# A nanobody against the helices and strand of a bacterial protein

The surface covered by the binder in this study had two adjoining parts: a largely hydrophobic patch formed by helical residues and a nearby loop, and a β-strand offering both side chains and main-chain hydrogen-bonding groups. It belonged to a protein from Alphaproteobacteria annotated as dihydroorotate dehydrogenase, of which the sequence used may represent a single domain. The binder was a nanobody (VHH).

Target sequence: MKNTIYKILRETEWKNFQSENIFTGSVHDKRDGFIHMSANTQLMGTLDKHYVDIKTIILAQFDAKLLQGVKWEISRGGEKFPHIYGTLTASALKQYWTLEAGENSRFTLPKNI

Starting nanobody: QVQLQESGGGLVQAGGSLRLSCAASEHTYNIFHMGWFRQAPGKEREFVAAINWFSGTTYYADSVKGRFTISRDNAKRTQYLQMSSLKPEDTAVYYCAASTINEGGTSRSDYDYWGQGTQVTVSS

Modelled complex:
Amino acid sequence: MKNTIYKILRETEWKNFQSENIFTGSVHDKRDGFIHMSANTQLMGTLDKHYVDIKTIILAQFDAKLLQGVKWEISRGGEKFPHIYGTLTASALKQYWTLEAGENSRFTLPKNI
Amino acid sequence: QVQLQESGGGLVQAGGSLRLSCAASEHTYNIFHMGWFRQAPGKEREFVAAINWFSGTTYYADSVKGRFTISRDNAKRTQYLQMSSLKPEDTAVYYCAASTINEGGTSRSDYDYWGQGTQVTVSS
């Protein structure tokens, strides 16, 4: 869905988000000054590039209309990605999945995302 | 698929207590809400209590507020309904319910997964 954007989180990032009901960004997000997000079609590319050898991730689905500071910006490679100049709030979280890497160390995405 | 298994129902005297449990089985899709609904003979299934599994926020029907407490144990994937100061009008089949979407949480239509129910009977 056009209004649906995703964050891939490590387990420790997820636990902090649950505890505080707000996510302020990963180490890389904070260095860059915005939270890196993905559209559904961008998820496998992100996993394959940045989550190699990670066994467990949390895929968190957000309603972009409930987030502040959403900007679609061109990154390296020329494709636009959703960036959050702000935070992710628990109230904007629509759904989430804990995913385990399967054979060949790749993740299988939930259907119909 | 989320599969739900209730336990803890039974017969209790008015003023007594029971604790219901509901264990969930799913690993791939995480639960966003869990709740309890109840149905007395001749009545519609009604909301009792719910917990937002992510935030821990709880919701209660007015008729049970102050007497019932819903809680969760993430490690066991189990929710609990502690029922105290039970009344004969609490007699019903109690159903565990779960949703994977952060919408509502207090309406029957917000829930896609249901247990088989456990009988609670409160005698005078």

All structures were predicted by computer, and all outcomes were calculated from their interfaces rather than measured. Residues are numbered sequentially along each chain, without an antibody numbering scheme.

In the starting model, all three complementarity-determining regions (CDRs) reached the target. In CDR1, Asn30 rested against target Tyr96, the main chain of Ile31 hydrogen-bonded to the same residue, and Phe32 lay across target Leu93 through Tyr96. In CDR2, Phe54 sat in the helical patch, among target Trp14, Phe17, Gln18, Ala90 and Leu93. In CDR3, Thr100 and Ile101 met target Gln95, while Asn102 engaged target Leu93 and Lys94. A script chose the substitutions, and each mutant was made from and compared with the parent, meaning the best design up to that point.

## CDR3 and CDR1 along the strand

Scoring of Thr100 to Asn against the target placed it below the parent. This CDR3 threonine had hydrogen-bonded to target Gln95 through both its side chain and its main chain, whereas the mutant could not be positioned reliably. Asparagine is also polar, but it is unbranched at the β-carbon and holds its bonding groups farther out, which may have spoiled the geometry.

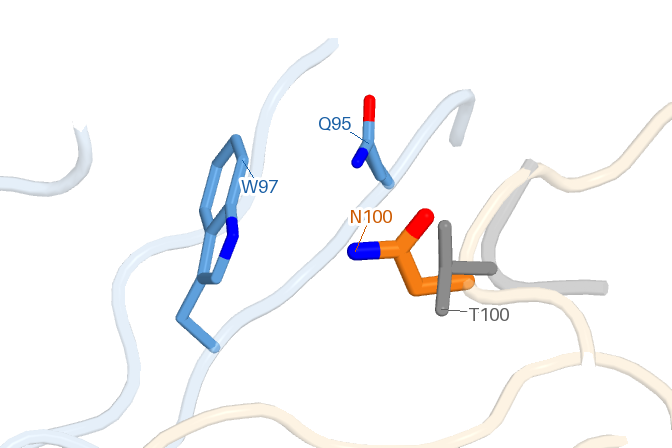
Thr100 to Asn is shown with the old side chain in gray, the new one in orange, and target Gln95 and Trp97 in blue. Dashes in these pictures mark polar contacts in a single prediction; the description keeps to bonds found in a majority of the models.

The mutant combining Phe32 to Asp with Ile101 to Val, modelled in complex with the target, seemed a far weaker binder. Phe32 had covered target Leu93 through Tyr96, and Ile101 had leaned on target Gln95. No dependable binding mode emerged for the mutant. Burying a carboxylate in place of a phenyl ring carries a high desolvation cost and is the likelier cause, although the shortening at position 101 was not tested separately.

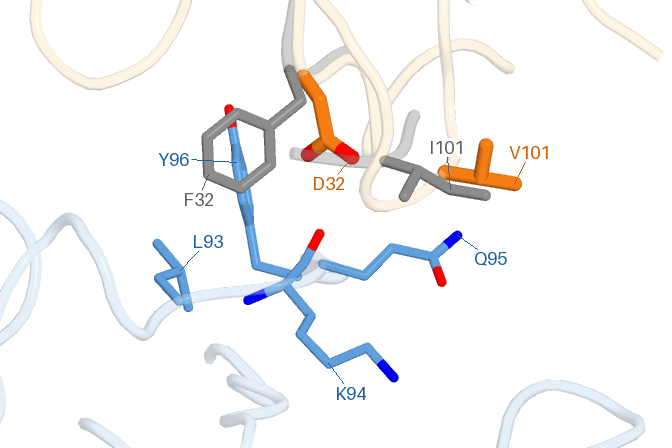
Phe32 to Asp and Ile101 to Val are overlaid on the parent's pose beside target Leu93, Lys94, Gln95 and Tyr96.

## The rim and the helical patch

Tyr29 to Phe, together with Ser55 to Ala, was predicted to be a setback. Tyr29 in CDR1 had made no persistent contact, and Ser55 in CDR2 had only grazed target Asn21, yet the mutant's placement was uncertain. Each substitution removed a hydroxyl group, but the contacts did not explain the loss.

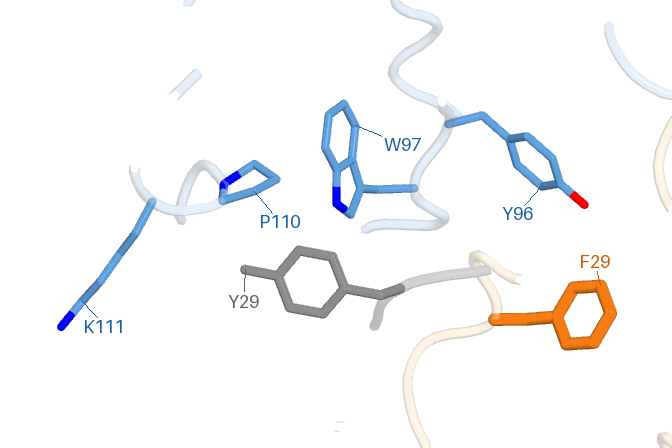
Tyr29 to Phe is overlaid on the parent's pose, with target Tyr96, Trp97, Pro110 and Lys111.

Phe54 to His was flagged by the calculation as probably far looser than the parent. The phenyl ring had nestled against target Trp14, Phe17 and their neighbours, and with histidine the nanobody found no convincing position. Imidazole is aromatic too, but its nitrogens need hydrogen-bonding partners, which this mostly nonpolar patch was presumably ill equipped to supply.

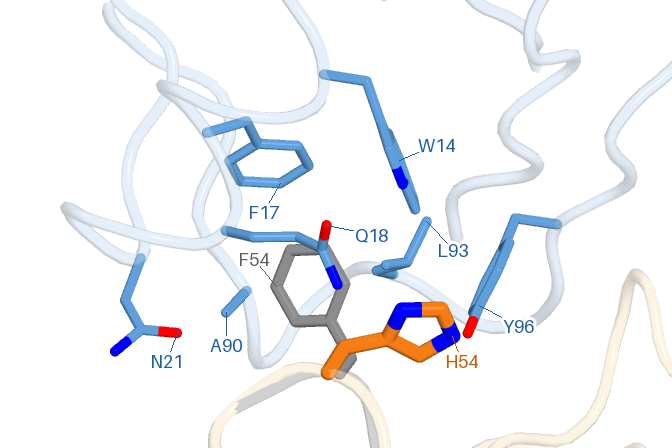
Phe54 to His is superimposed on the parent's pose among target Trp14, Phe17, Gln18, Ala90 and Leu93.

## The strand from target Lys94 to Tyr96

Checked in silico, Ile31 to Trp with Phe32 to Met looked like an upgrade. The main-chain hydrogen bond from binder position 31 to target Tyr96 gave way to a glancing contact. Met32 kept the phenylalanine's packing against target Leu93, Gln95 and Tyr96, though not Lys94. A flexible, nonpolar methionine may have adapted well to the strand, but the contacts showed no evident gain, and neither substitution could be credited alone. Both were carried forward in the new parent.

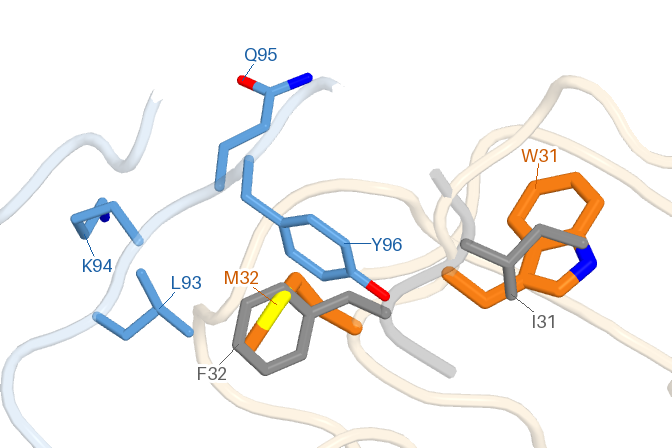
Ile31 to Trp and Phe32 to Met are shown against target Leu93, Lys94, Gln95 and Tyr96.

Computed scoring put Ile101 to Leu with Asn102 to Thr far below this parent. Ile101 had only brushed target Lys94 and Gln95. Asn102, by contrast, had hydrogen-bonded through its side chain to the backbone of target Leu93, while packing against Lys94 and pairing with it main chain to main chain. The mutant had no trustworthy pose. Threonine may have been too short to replace the amide, although a contribution from the leucine could not be excluded.

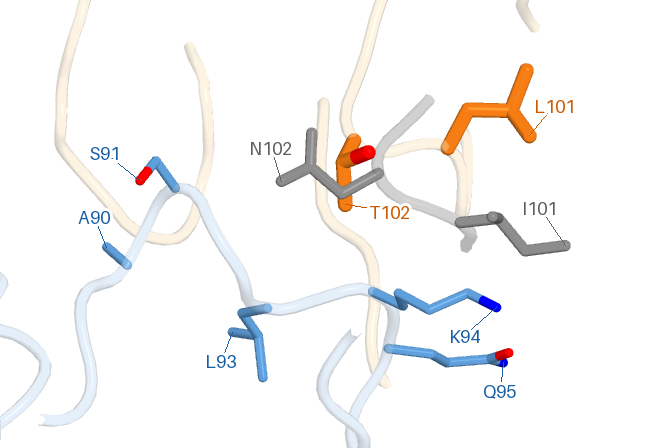
Ile101 to Leu and Asn102 to Thr appear beside target Ala90, Ser91, Leu93, Lys94 and Gln95.

In the modelled complex, the mutant bearing Asn102 to Phe and Glu103 to Tyr appeared to bind much more weakly. In the parent, Glu103 had formed a salt bridge with target Lys94, next to the hydrogen bonds of Asn102. The aromatic replacements supplied neither the charge nor the amide, and either loss might explain why no well-defined complex was obtained.

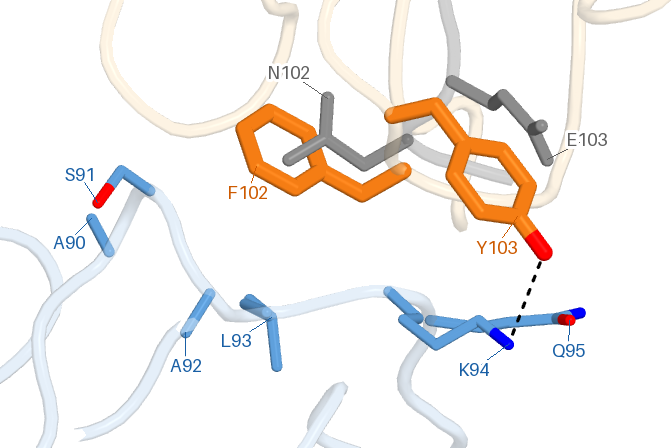
Asn102 to Phe and Glu103 to Tyr are shown with the target segment from Ala90 to Gln95.

## CDR2 and the neighbouring CDR3 contact

Phe54 to Met with Asn102 to Trp was likely a large setback, according to the prediction. The parent's Phe54 had occupied the helical patch and also made a main-chain hydrogen bond to target Gln18, while Asn102 had held target Leu93 and Lys94. The mutant could not be placed with confidence. Tryptophan seems a poor stand-in for a compact amide, but with both sites altered the loss could not be apportioned.

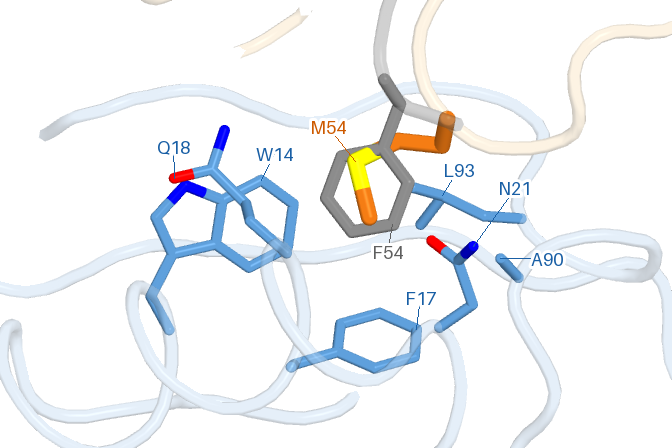
Phe54 to Met is shown among target Trp14, Phe17, Gln18, Asn21, Ala90 and Leu93.

The calculation marked Phe54 to Tyr with Ser55 to Leu as probably much looser than the parent. Ser55 had lightly touched target Asn21 and Ala90, at the edge of the patch occupied by Phe54, and the mutant settled into no clear orientation. The tyrosine hydroxyl may have been unwelcome among nonpolar groups, or the leucine may have crowded the rim.

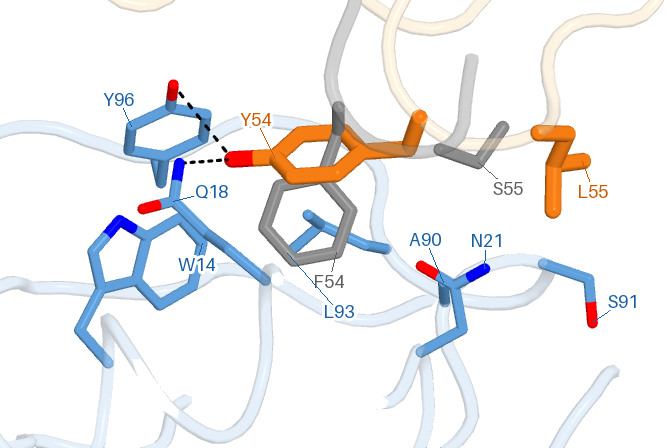
Phe54 to Tyr and Ser55 to Leu appear with target Trp14, Gln18, Asn21, Ala90 and Leu93.

## The flanks of the strand contact

Examined in silico, Asn30 to Tyr looked like a severe downgrade. In the parent, this CDR1 asparagine had packed against target Tyr96 and hydrogen-bonded to its backbone. No reliable arrangement was found for the mutant. A small amide suits a close approach to exposed main chain, and the much longer tyrosine probably could not bring its hydroxyl to the same place.

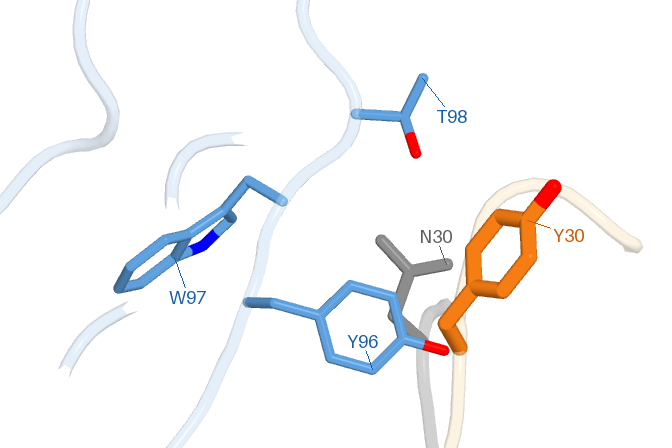
Asn30 to Tyr is laid over the parent's pose beside target Tyr96, Trp97 and Thr98.

Ile101 to Trp, scored against the target, fell far below the parent. The isoleucine had made only marginal contact with target Lys94 and Gln95, yet its replacement left the binding mode unresolved. With so little contact to lose, a plausible inference is that the indole was too bulky and disturbed the neighbouring Thr100 and Asn102 of the binder.

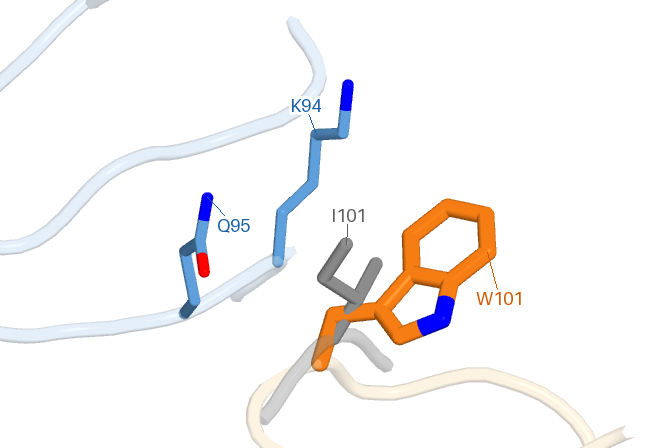
Ile101 to Trp is shown next to target Lys94 and Gln95.

## The helical patch and the outlying part of CDR3

The Phe54 to Val mutant, modelled with the target, seemed about as good a binder as the parent. Valine kept contact with target Trp14 and Leu93 and reached Tyr96, but gave up Phe17, Gln18 and Ala90. Elsewhere, binder Asn30 gained packing against target Trp97 and a hydrogen bond to Thr98, and the main chain of binder Trp31 bonded to target Tyr96. These additions along the strand may have offset the reduced coverage of the patch. The parent, with Phe54, was retained.

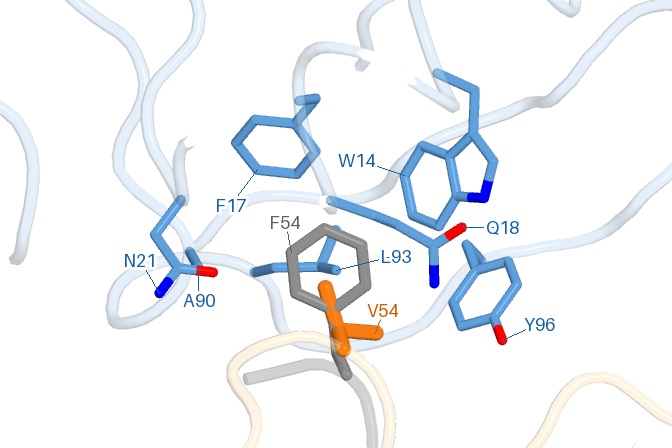
Phe54 to Val is shown with target Trp14, Phe17, Gln18, Ala90, Leu93 and Tyr96.

Gly105 to Ala with Asp110 to Gly was predicted to be an improvement. Neither CDR3 position made lasting contact with the target before or after, but binder Ile101 now packed against target Lys94. Removing one glycine and introducing another changes where a loop can bend, so the pair may have acted through the conformation of CDR3. Both substitutions passed into the parent.

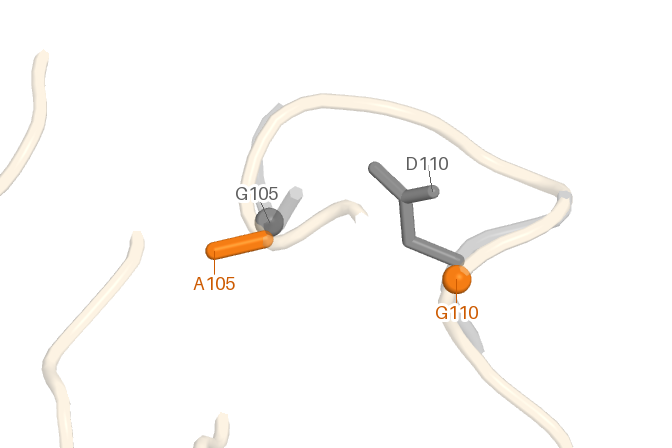
Gly105 to Ala and Asp110 to Gly are shown, with no target residue near enough to be drawn.

Phe54 to Leu emerged from the modelling as probably looser than this parent. Leucine packed only against target Tyr96, losing the helical patch and the bond to Gln18, and binder Ile101 lost its packing on target Lys94. Hydrophobicity alone was apparently insufficient here. Size alone was no explanation either, since the smaller valine had been tolerated in the preceding parent, where it kept part of the patch and was accompanied by new strand contacts.

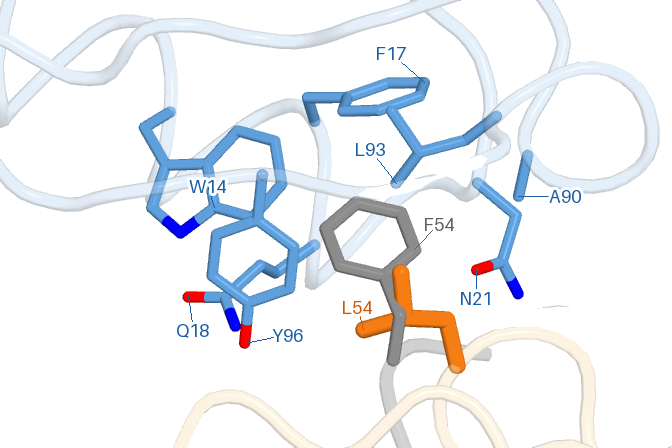
Phe54 to Leu appears with target Trp14, Phe17, Gln18, Ala90, Leu93 and Tyr96.

## In and beside the contact loops

On computational testing, His33 to Leu looked like an upgrade. Neither residue held a steady contact with the target from this CDR1 position. In the mutant, however, binder Ile101 gained packing against target Gln95, and the salt bridge from binder Glu103 to target Lys94, seen in an earlier parent, reappeared. The leucine may have helped to seat CDR3 from within the nanobody, and it was carried forward.

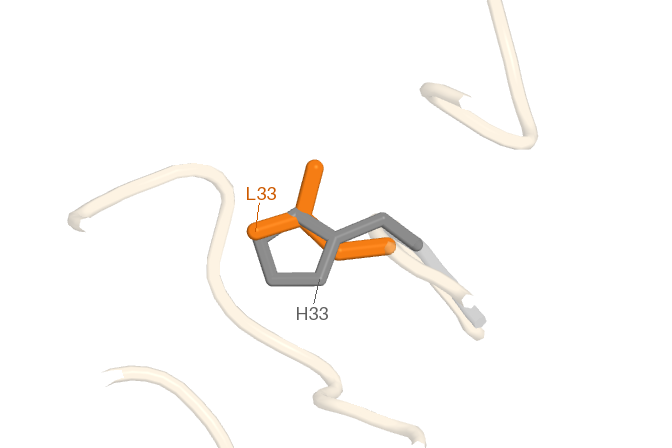
His33 to Leu is shown without target residues, none being close enough to draw.

Scoring of the Asn102 to Lys model placed it far below the parent. Lysine preserved the main-chain pairing and the packing with target Lys94, but its side chain bonded to the backbone of target Ser91 instead of Leu93. This single substitution pointed to the asparagine side chain itself as important, in keeping with the double mutants that had put threonine, phenylalanine or tryptophan here. A positive charge near target Lys94 may have added a penalty.

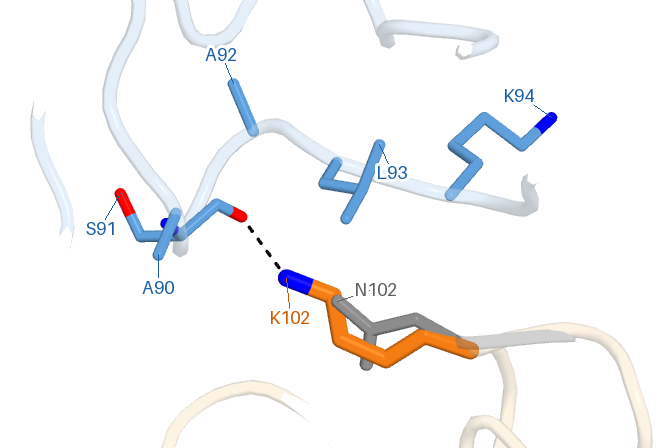
Asn102 to Lys is shown beside target Ala90, Ser91, Ala92, Leu93 and Lys94.

Modelled in the complex, the Trp53 to Asp mutant seemed a stronger binder. Old and new residues alike only skimmed target Gln18, but the adjacent binder Phe54 recovered the main-chain hydrogen bond to Gln18 that earlier parents had shown. Exchanging a bulky indole for a small, readily solvated side chain may have let CDR2 sit more favorably against the helix. The substitution was kept.

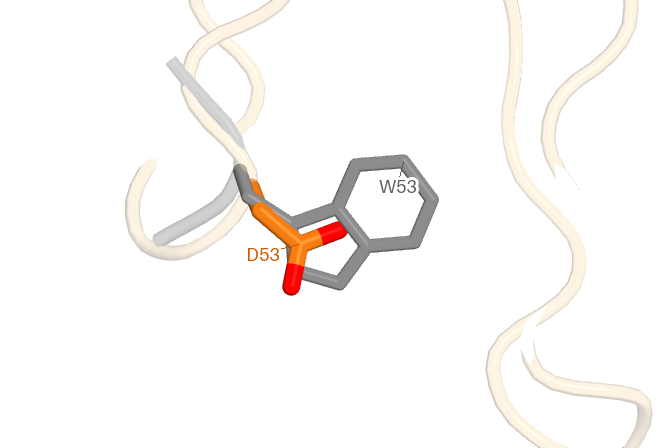
Trp53 to Asp is shown, with no target residue within drawing distance.

## The interface as a whole

The best design carried Ile31 to Trp, Phe32 to Met, His33 to Leu, Trp53 to Asp, Gly105 to Ala and Asp110 to Gly. It ranked far above the starting nanobody in the calculations, and its interface was predicted with confidence.

Final nanobody: QVQLQESGGGLVQAGGSLRLSCAASEHTYNWMLMGWFRQAPGKEREFVAAINDFSGTTYYADSVKGRFTISRDNAKRTQYLQMSSLKPEDTAVYYCAASTINEGATSRSGYDYWGQGTQVTVSS

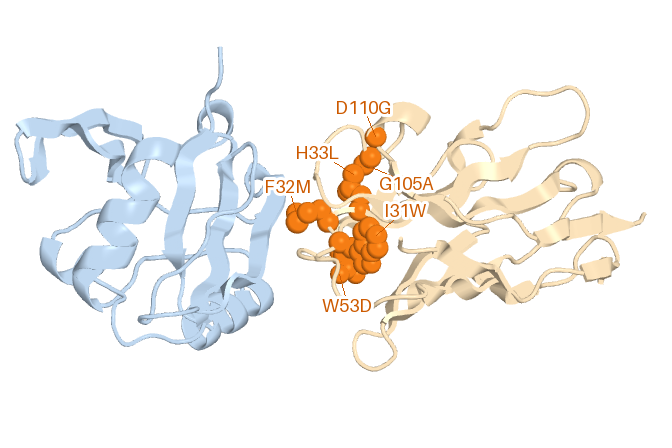
The whole final complex is shown with the target in pale blue, the binder in pale orange, and the side chains that differ from the start as orange spheres.

The predictions favored a binder that combined hydrogen bonds along the target's strand with nonpolar coverage of its helical patch. Along the strand they favored small polar side chains: Asn30 for the backbone of target Tyr96, Thr100 for target Gln95, and Asn102 for the backbone at target Leu93 and Lys94. Between these lay nonpolar residues of moderate size, with Met32 (introduced alongside Trp31) across target Leu93 through Tyr96, and Ile101 against target Lys94 and Gln95. The patch was covered most fully by Phe54, which only valine matched in outcome, while the main chain of Ser55 bonded to target Asn21 at the rim.

The models disfavored histidine or leucine at binder position 54, large aromatics at 30 and 101, asparagine at 100, and every mutant that replaced Asn102. Aspartate at 32 and tyrosine or methionine at 54 were also suspect, although they were tested only in pairs. Most of the predicted improvements came from leaving the main contact residues in place and altering loop positions with little or no target contact of their own, namely 33, 53 and the pair 105 and 110.